# Side-chain replacements in a minibinder against a response regulator receiver domain

The target is a response regulator receiver domain-containing protein from Pseudomonadaceae.

Target sequence: MLNLSSFRIVVVEDNDTLSSILEDFFADRGAKAAHFDNADDALVTILQEGKPDLLITDQLLPGQLKGTDLVRLLLGRWPDLPTVLTTGYGYEIGRDLPAQVVYLQKPWLLDALERAIADAFR

Starting binder: MREEFRDAIAAFARFWAGDDSPDALELAVLLGARIILNPELMDRLYNAFRSRPDVSDEALDMFQDAKDLAEEPGFETPEEALRDFRRLLQ

Computed backbone of the complex, before any changes:
């Protein structure tokens, strides 16, 4: 099990069930996760608080910004930001995103999530 | 006006990504099409930037210029703006 003690994690997921699963996952590993259901609020908070240790975001989100927009903006500012993008079944996966972005297709099990996060930190 | 708008957006994108970023053009398109044409989001982003101790007065001026110019464009939707920004930046 990954040890994420004291890491600041930003989670952007509009599905309440998945958001709760991610909240428990990070809490069990000692992380301080901030959860958002849209990329607009996440971006504002990240600018206020500074670079997080990890971004995990859904690709498609309600609001002005999509998850891919958020990723582009943050990686433009911090090219080494560990980033996991989650995607729904059958959707195009990040063809125009930087190569370092780790993709995790839904549905995912906790071991796949943990591997994706470990890959993002490498 | 379009030239001045393009230049302000490009300058802010280089501030955002750093002068050496190869993605500054792409960021300029994104900022113009999705962020700058939403005045409420622009206001929130501006206030977030100015709350940071590591943001220079020059960076705030660049952001303010982009924000002011966002009030002048005749765009109605983000898709319309994206098309026009892509044409302007080519």
């Amino acid at each position: 099990m990954l040890n994420l003690s004291s890491f600041r994690i930003v989670v952007v997921e509009d599905n309440d069930t998945l958001s709760s699963i991610l909240e428990d996952f990070f809490a069990d590993r000692g992380a301080k996760a901030a959860h958002f259901d849209n990329a607009d609020d996440a971006l504002v908070t990240i600018l206020q608080e500074g670079k997080p240790d990890l971004l995990i975001t859904d690709q498609l989100l309600p609001g002005q910004l999509k998850g891919t927009d958020l990723v582009r903006l943050l990686l433009g500012r911090w090219p080494d930001l560990p980033t996991v993008l989650t995607t729904g079944y059958g959707y195009e996966i990040g063809r125009d995103l930087p190569a370092q972005v780790v993709y995790l297709q839904k549905p995912w099990l906790l071991d796949a999530l943990e591997r994706a996060i470990a890959d993002a930190f490498r | 006006m379009r030239e001045e708008f393009r230049d302000a957006i490009a300058a802010f994108a280089r501030f955002w990504a750093g002068d050496d970023s190869p993605d500054a053009l792409e960021l300029a398109v994104l900022l113009g099409a999705r962020i700058i044409l939403n005045p409420e989001l622009m206001d929130r982003l501006y206030n977030a930037f100015r709350s940071r101790p590591d943001v220079s007065d020059e960076a705030l001026d660049m952001f303010q210029d982009a924000k002011d110019l966002a009030e002048e464009p005749g765009f109605e939707t983000p898709e319309e703006a994206l098309r026009d920004f892509r044409r302007l930046l080519q």

All structures and outcomes here are computed, and none has been confirmed by experiment.

## Round 1

The modeled complex suggests that Trp16→Phe + Ala48→Val in the binder leaves binding about unchanged, so the starting sequence remains the working design. In helix 1, Phe16 keeps tryptophan's packing against target Leu47 and Leu73 but cannot donate its hydrogen bond to the Leu73 backbone. In helix 3, Val48 reaches target Gln48 as well as Leu47, so gains and losses may cancel.

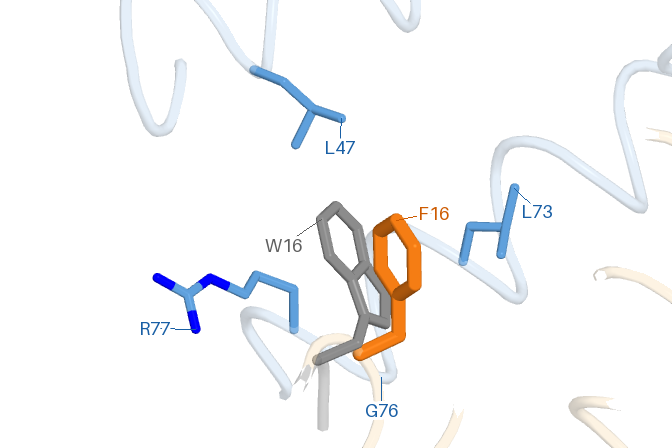
Binder Trp16→Phe, with the old side chain gray, the new one orange, and target Leu47, Leu73, Gly76 and Arg77 blue. Each close-up shows one of several predicted models, with close polar atoms joined by dashes; the discussion ignores those that don't recur across predictions.

## Round 2

The Leu30→Lys + Arg34→Pro variant is predicted to bind less strongly than the working design. In helix 2, Leu30 lies against target Asp69 and Leu73, and Arg34 forms a salt bridge with Asp69. The variant has no reliable placement, but proline removes the bridging charge and could also distort the helix.

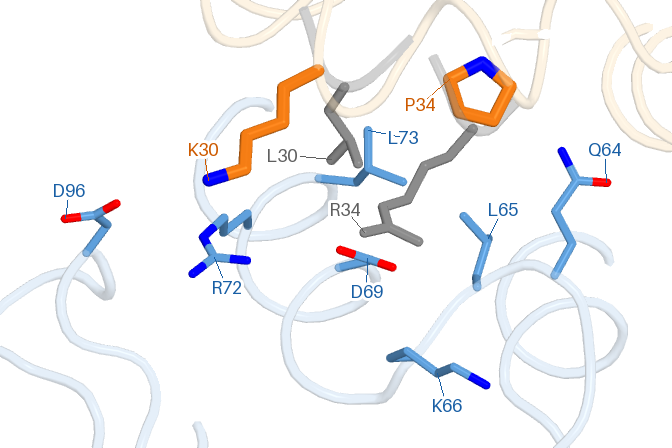
Binder Arg34→Pro and Leu30→Lys with target Gln64, Lys66, Asp69 and Leu73.

## Round 3

In predicted binding, Ile9→Arg + Glu26→Asp underperforms the working design. Binder Ile9 has no steady target contact, while Glu26 in helix 2 pairs with target Arg72. Shorter aspartate might reach less well, or arginine might disturb helix 1, but the pose is too uncertain to tell.

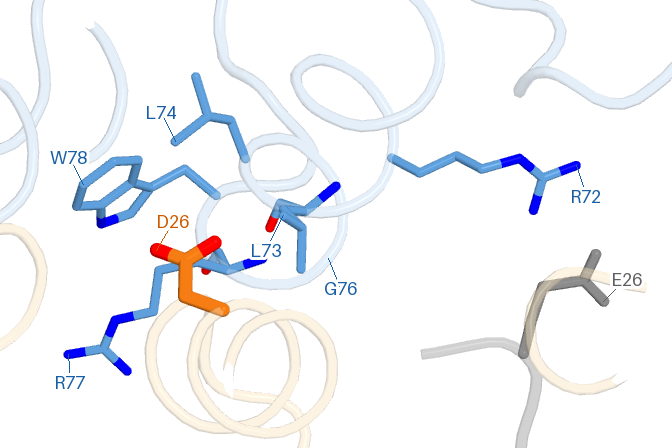
Binder Glu26→Asp, overlaid on the working design's pose, with target Arg72, Leu73 and Arg77.

## Round 4

Modeling suggests that Leu27→Phe + Arg44→Ile loosens binding relative to the working design. Leu27 in helix 2 fits against target Leu73 and Gly76, and Arg44 in helix 3 bridges to target Asp41. A crowding ring or the missing charge could be responsible, although the new contacts are unresolved.

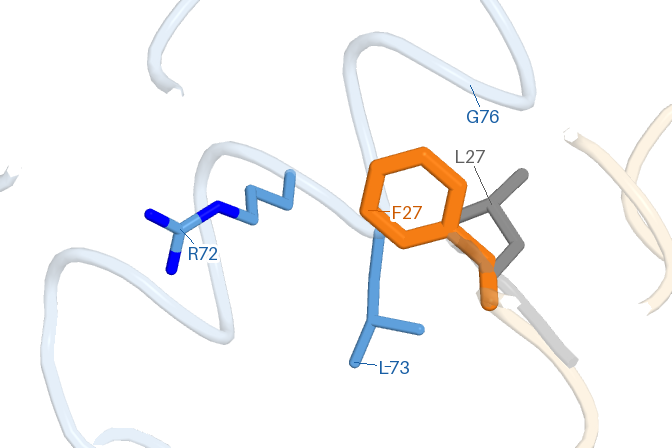
Binder Leu27→Phe beside target Arg72, Leu73 and Gly76.

## Round 5

With Leu30→Lys + Asn38→His, the binder is expected to hold the target less strongly than the working design does. Binder Asn38, in a loop, originally hydrogen-bonds to target Gln64. Neither variant containing Lys30 yields a dependable pose, hinting that a charge near target Leu73 is unwelcome, though lysine is not tested alone.

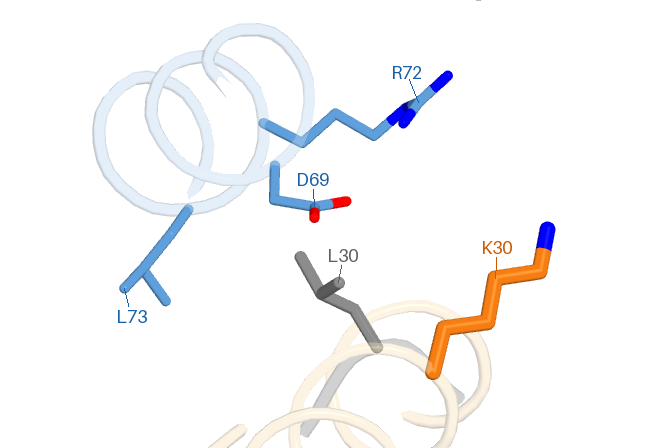
Binder Leu30→Lys near target Asp69, Arg72 and Leu73.

## Round 6

Computed binding for Arg44→Ile + Ala48→Asn falls short of the working design. Isoleucine again cannot pair with target Asp41, and asparagine puts a polar amide where alanine meets target Leu47. Either could cost something, but there is no trustworthy pose to check.

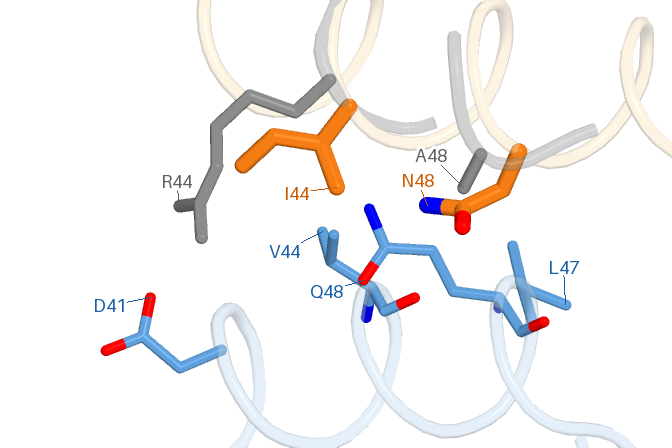
Binder Arg44→Ile and Ala48→Asn, overlaid on the working design's pose, with target Asp41, Val44, Leu47 and Gln48.

## Round 7

The model indicates that Glu26→Asp + Asn38→Gly weakens binding compared with the working design. One replacement shortens the acid facing target Arg72, and the other removes the amide facing target Gln64. Glycine may also make the loop floppier, though the variant's placement is uncertain.

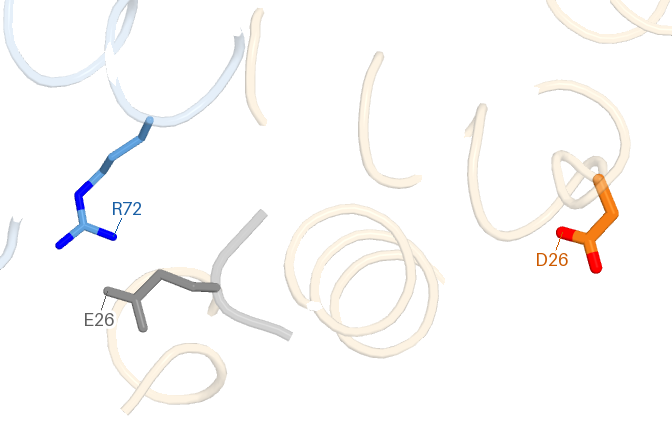
Binder Glu26→Asp, superimposed on the working design's pose, with target Arg72.

## Round 8

The Glu26→Pro + Asn38→Gly variant is predicted to bind more weakly than the working design. The side chains that meet target Arg72 and Gln64 are both gone, and proline may strain helix 2. No convincing pose emerges, and the two effects cannot be separated.

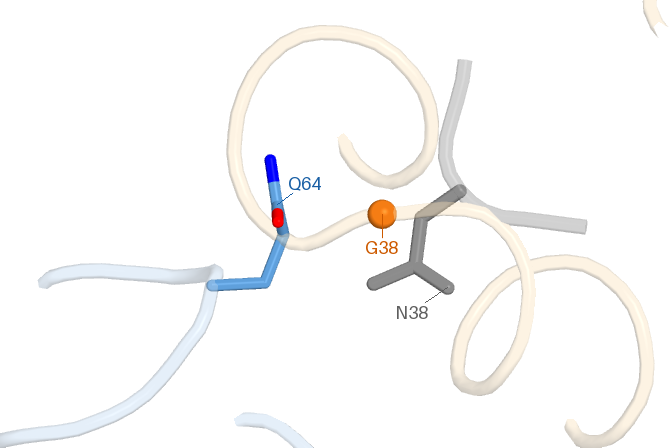
Binder Asn38→Gly, superimposed on the working design's pose, with target Gln64.

## Round 9

Modeled binding for Trp16→Val + Pro78→Tyr trails the working design. Binder Trp16 spans target Leu47, Leu73 and Arg77, whereas Pro78 in helix 5 makes no lasting contact. Since phenylalanine is tolerated in round 1, valine may simply be too small, but the uncertain pose and second replacement leave that open.

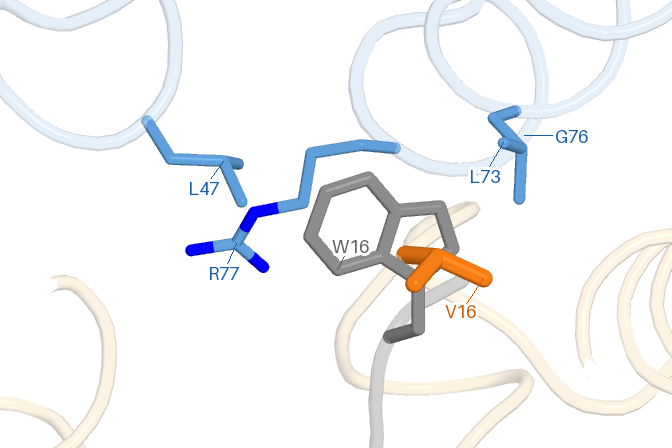
Binder Trp16→Val, overlaid on the working design's pose, with target Leu47, Leu73 and Arg77.

## Round 10

The prediction is that Glu26→Asn + Phe49→Thr loosens binding versus the working design. Neutral asparagine cannot form a salt bridge with target Arg72, and threonine in helix 3 offers target Leu47 less nonpolar surface than phenylalanine. Both explanations are inferences, since the variant cannot be placed reliably.

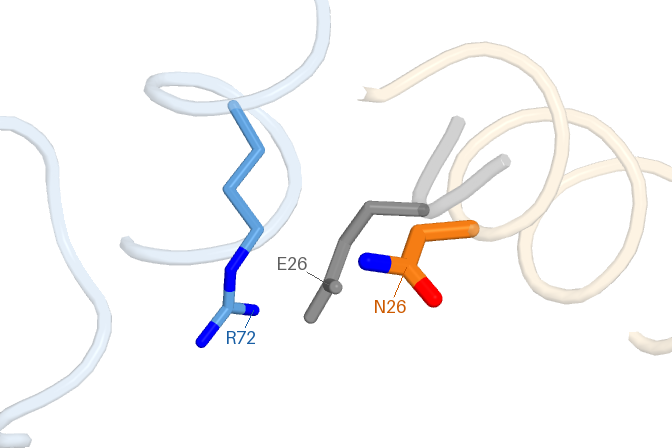
Binder Glu26→Asn with target Arg72.

## Round 11

The Ala10→Arg + Arg52→Met variant is predicted to bind far more strongly than the working design, and takes its place. Binder position 10, in helix 1, has no steady contact before or after. In a binder loop, Arg52 only grazes target Leu47 and Gly50, and Met52 only brushes Leu47 and Arg77.

Elsewhere, binder Phe15 gains a backbone hydrogen bond to target Arg77 and binder Leu27 meets target Arg72, while some other helix 2 contacts disappear. Removing a positive charge near Arg77 may help the binder settle. Still, the contacts do not readily explain so large a gain, and neither replacement can be credited alone.

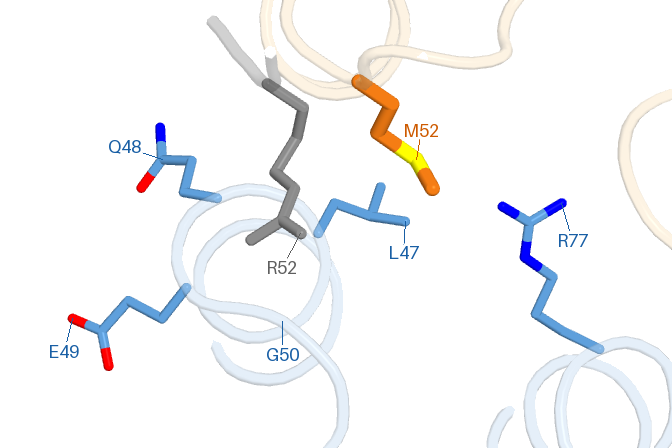
Binder Arg52→Met near target Leu47, Gly50 and Arg77.

## Round 12

In computed binding, Phe15→Leu + Pro73→Gly greatly underperforms the new working design. Binder Leu15 keeps the backbone hydrogen bond to target Arg77, but neighboring Trp16 loses its own, and binder Leu30 parts from target Asp69. Binder loop position 73 has no steady contact either way, so the cause may be indirect, perhaps altered internal packing or flexibility.

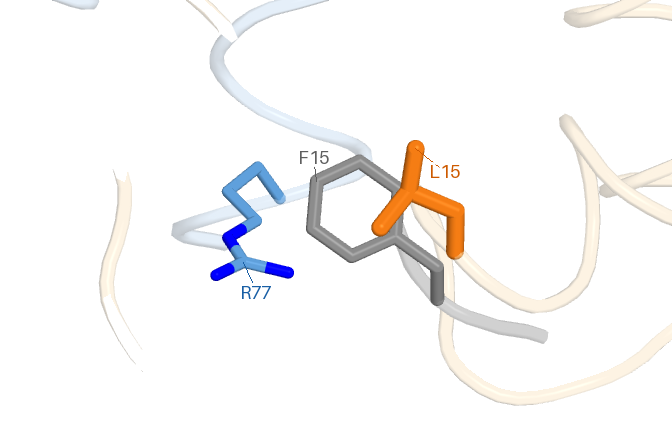
Binder Phe15→Leu with target Arg77.

## Round 13

The modeled complex suggests that Ala17→Glu + Arg34→Glu binds far more loosely than the working design. Binder position 34 loses its salt bridge to target Asp69 and its packing on Leu65, and now sits against the like-charged target Asp40. Glu17 in helix 1 presses on target Gly76, which binder Leu27 no longer touches. The charge reversal is a likely cause, though Glu17 may contribute.

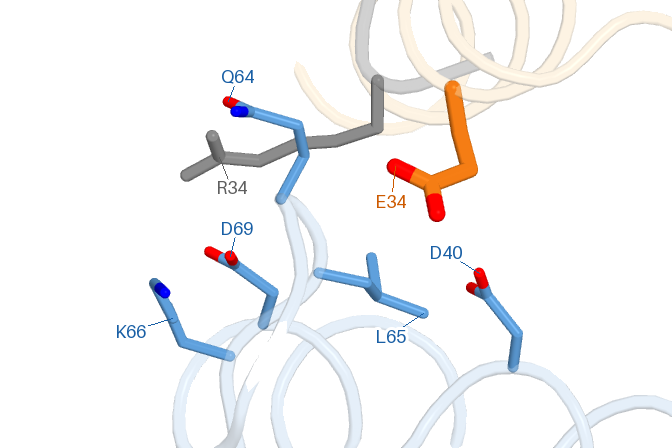
Binder Arg34→Glu among target Asp40, Leu65, Lys66 and Asp69.

## Round 14

The Asn38→Ser + Met62→Phe variant is expected to bind more strongly than the working design, and both replacements carry forward. Serine rests against target Gln64 as asparagine does, and position 62 in helix 4 still lacks a steady target contact. Binder Ala48 gains contact with target Val44, which might reflect a subtle repositioning, but the source of the improvement is unclear.

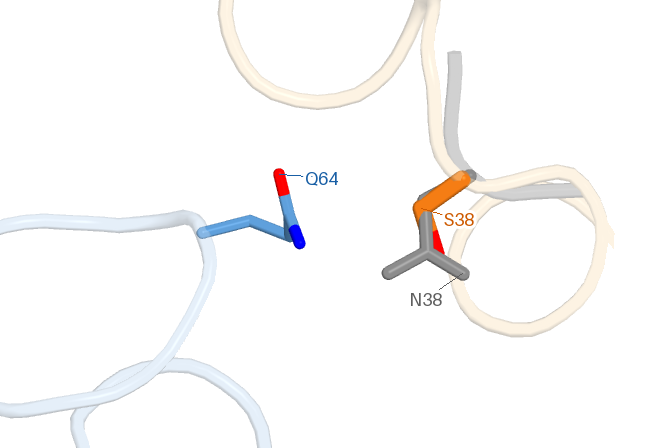
Binder Asn38→Ser beside target Gln64.

## Round 15

Predicted binding for Leu41→Val + Ala48→Arg falls below the working design. In helix 3, Val41 still meets target Asp40 and Gln64, and Arg48 adds target Gln48 to alanine's contacts. However, binder Leu45 loses target Val44, and binder Trp16 loses target Leu74. The altered side-chain shapes may shift the binder enough to cost nonpolar packing.

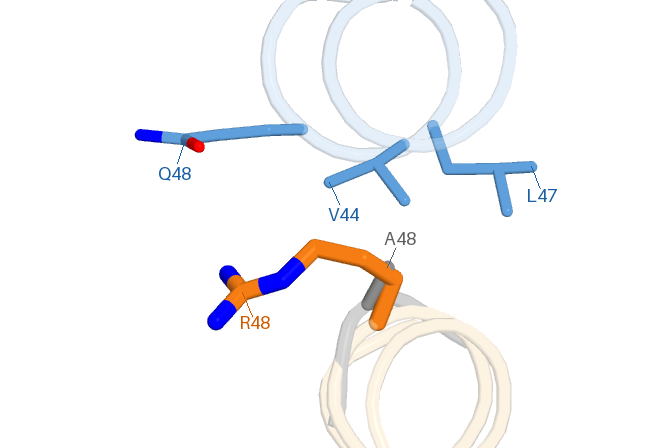
Binder Ala48→Arg with target Val44, Leu47 and Gln48.

## Round 16

Modeling suggests that Leu30→Phe + Leu41→His greatly loosens binding relative to the working design. Binder Phe30 still touches target Asp69, but binder His41 loses target Asp40 and keeps only Gln64. Binder Arg34 also stops packing against target Leu65 and Asp69, and binder Leu45 leaves target Val44. One or both rings may fit poorly where leucine lets its neighbors sit close.

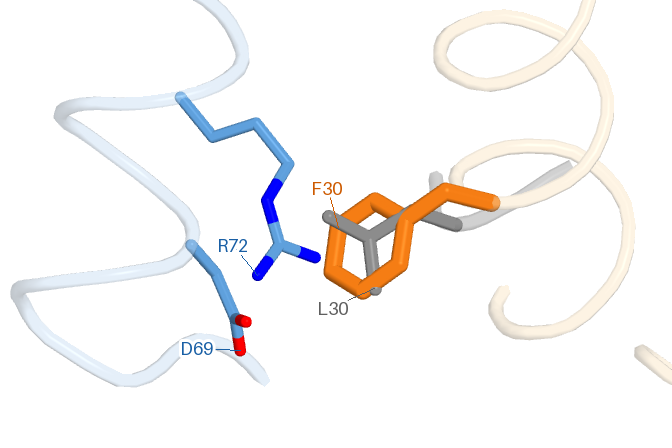
Binder Leu30→Phe near target Asp69 and Arg72.

## What this target wants from a binder

The best design comes from round 14 and carries Ala10→Arg + Asn38→Ser + Arg52→Met + Met62→Phe. It is predicted to bind far better than the start, with a confidently modeled interface.

Final binder: MREEFRDAIRAFARFWAGDDSPDALELAVLLGARIILSPELMDRLYNAFRSMPDVSDEALDFFQDAKDLAEEPGFETPEEALRDFRRLLQ

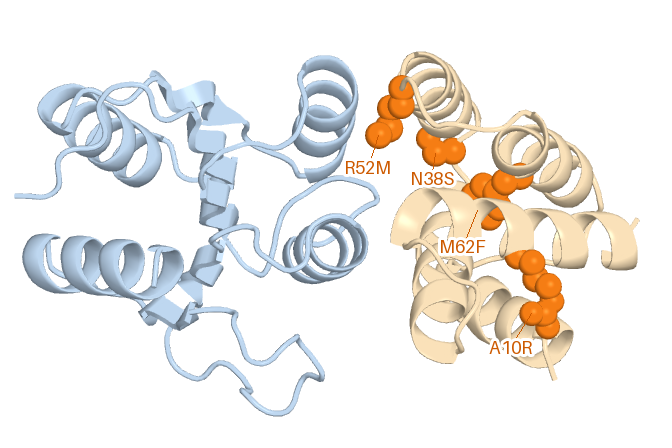
The final complex, with the target pale blue, the binder pale orange and the side chains that differ from the start as orange spheres.

The predictions favor nonpolar cover for target Val44, Leu47 and Leu73. On the binder, that means an aromatic residue at 16, leucines at 27, 31 and 45, a small side chain at 48, and Phe49 and Met52 against target Leu47. They also favor keeping binder Leu30 and Leu41, with a small polar residue such as serine at 38 beside target Gln64.

Around that patch, the models favor complementary charges: binder Arg34 with target Asp69, binder Arg44 with target Asp41, and binder Asp54 with target Arg77. That arginine also shares backbone hydrogen bonds with binder Phe15 and Trp16. Binder Glu26 is not among the final contacts, but every variant replacing it is predicted to bind more weakly.

The predictions argue against an acid at binder position 34, lysine at 30, isoleucine at 44, glycine at 38, proline in helix 2, and rings replacing the leucines at 27, 30 or 41. All of these come from paired replacements, so each warning is tentative. Both predicted gains combine a loop replacement at the edge of the interface with one that makes no steady target contact, leaving the central side chains in place.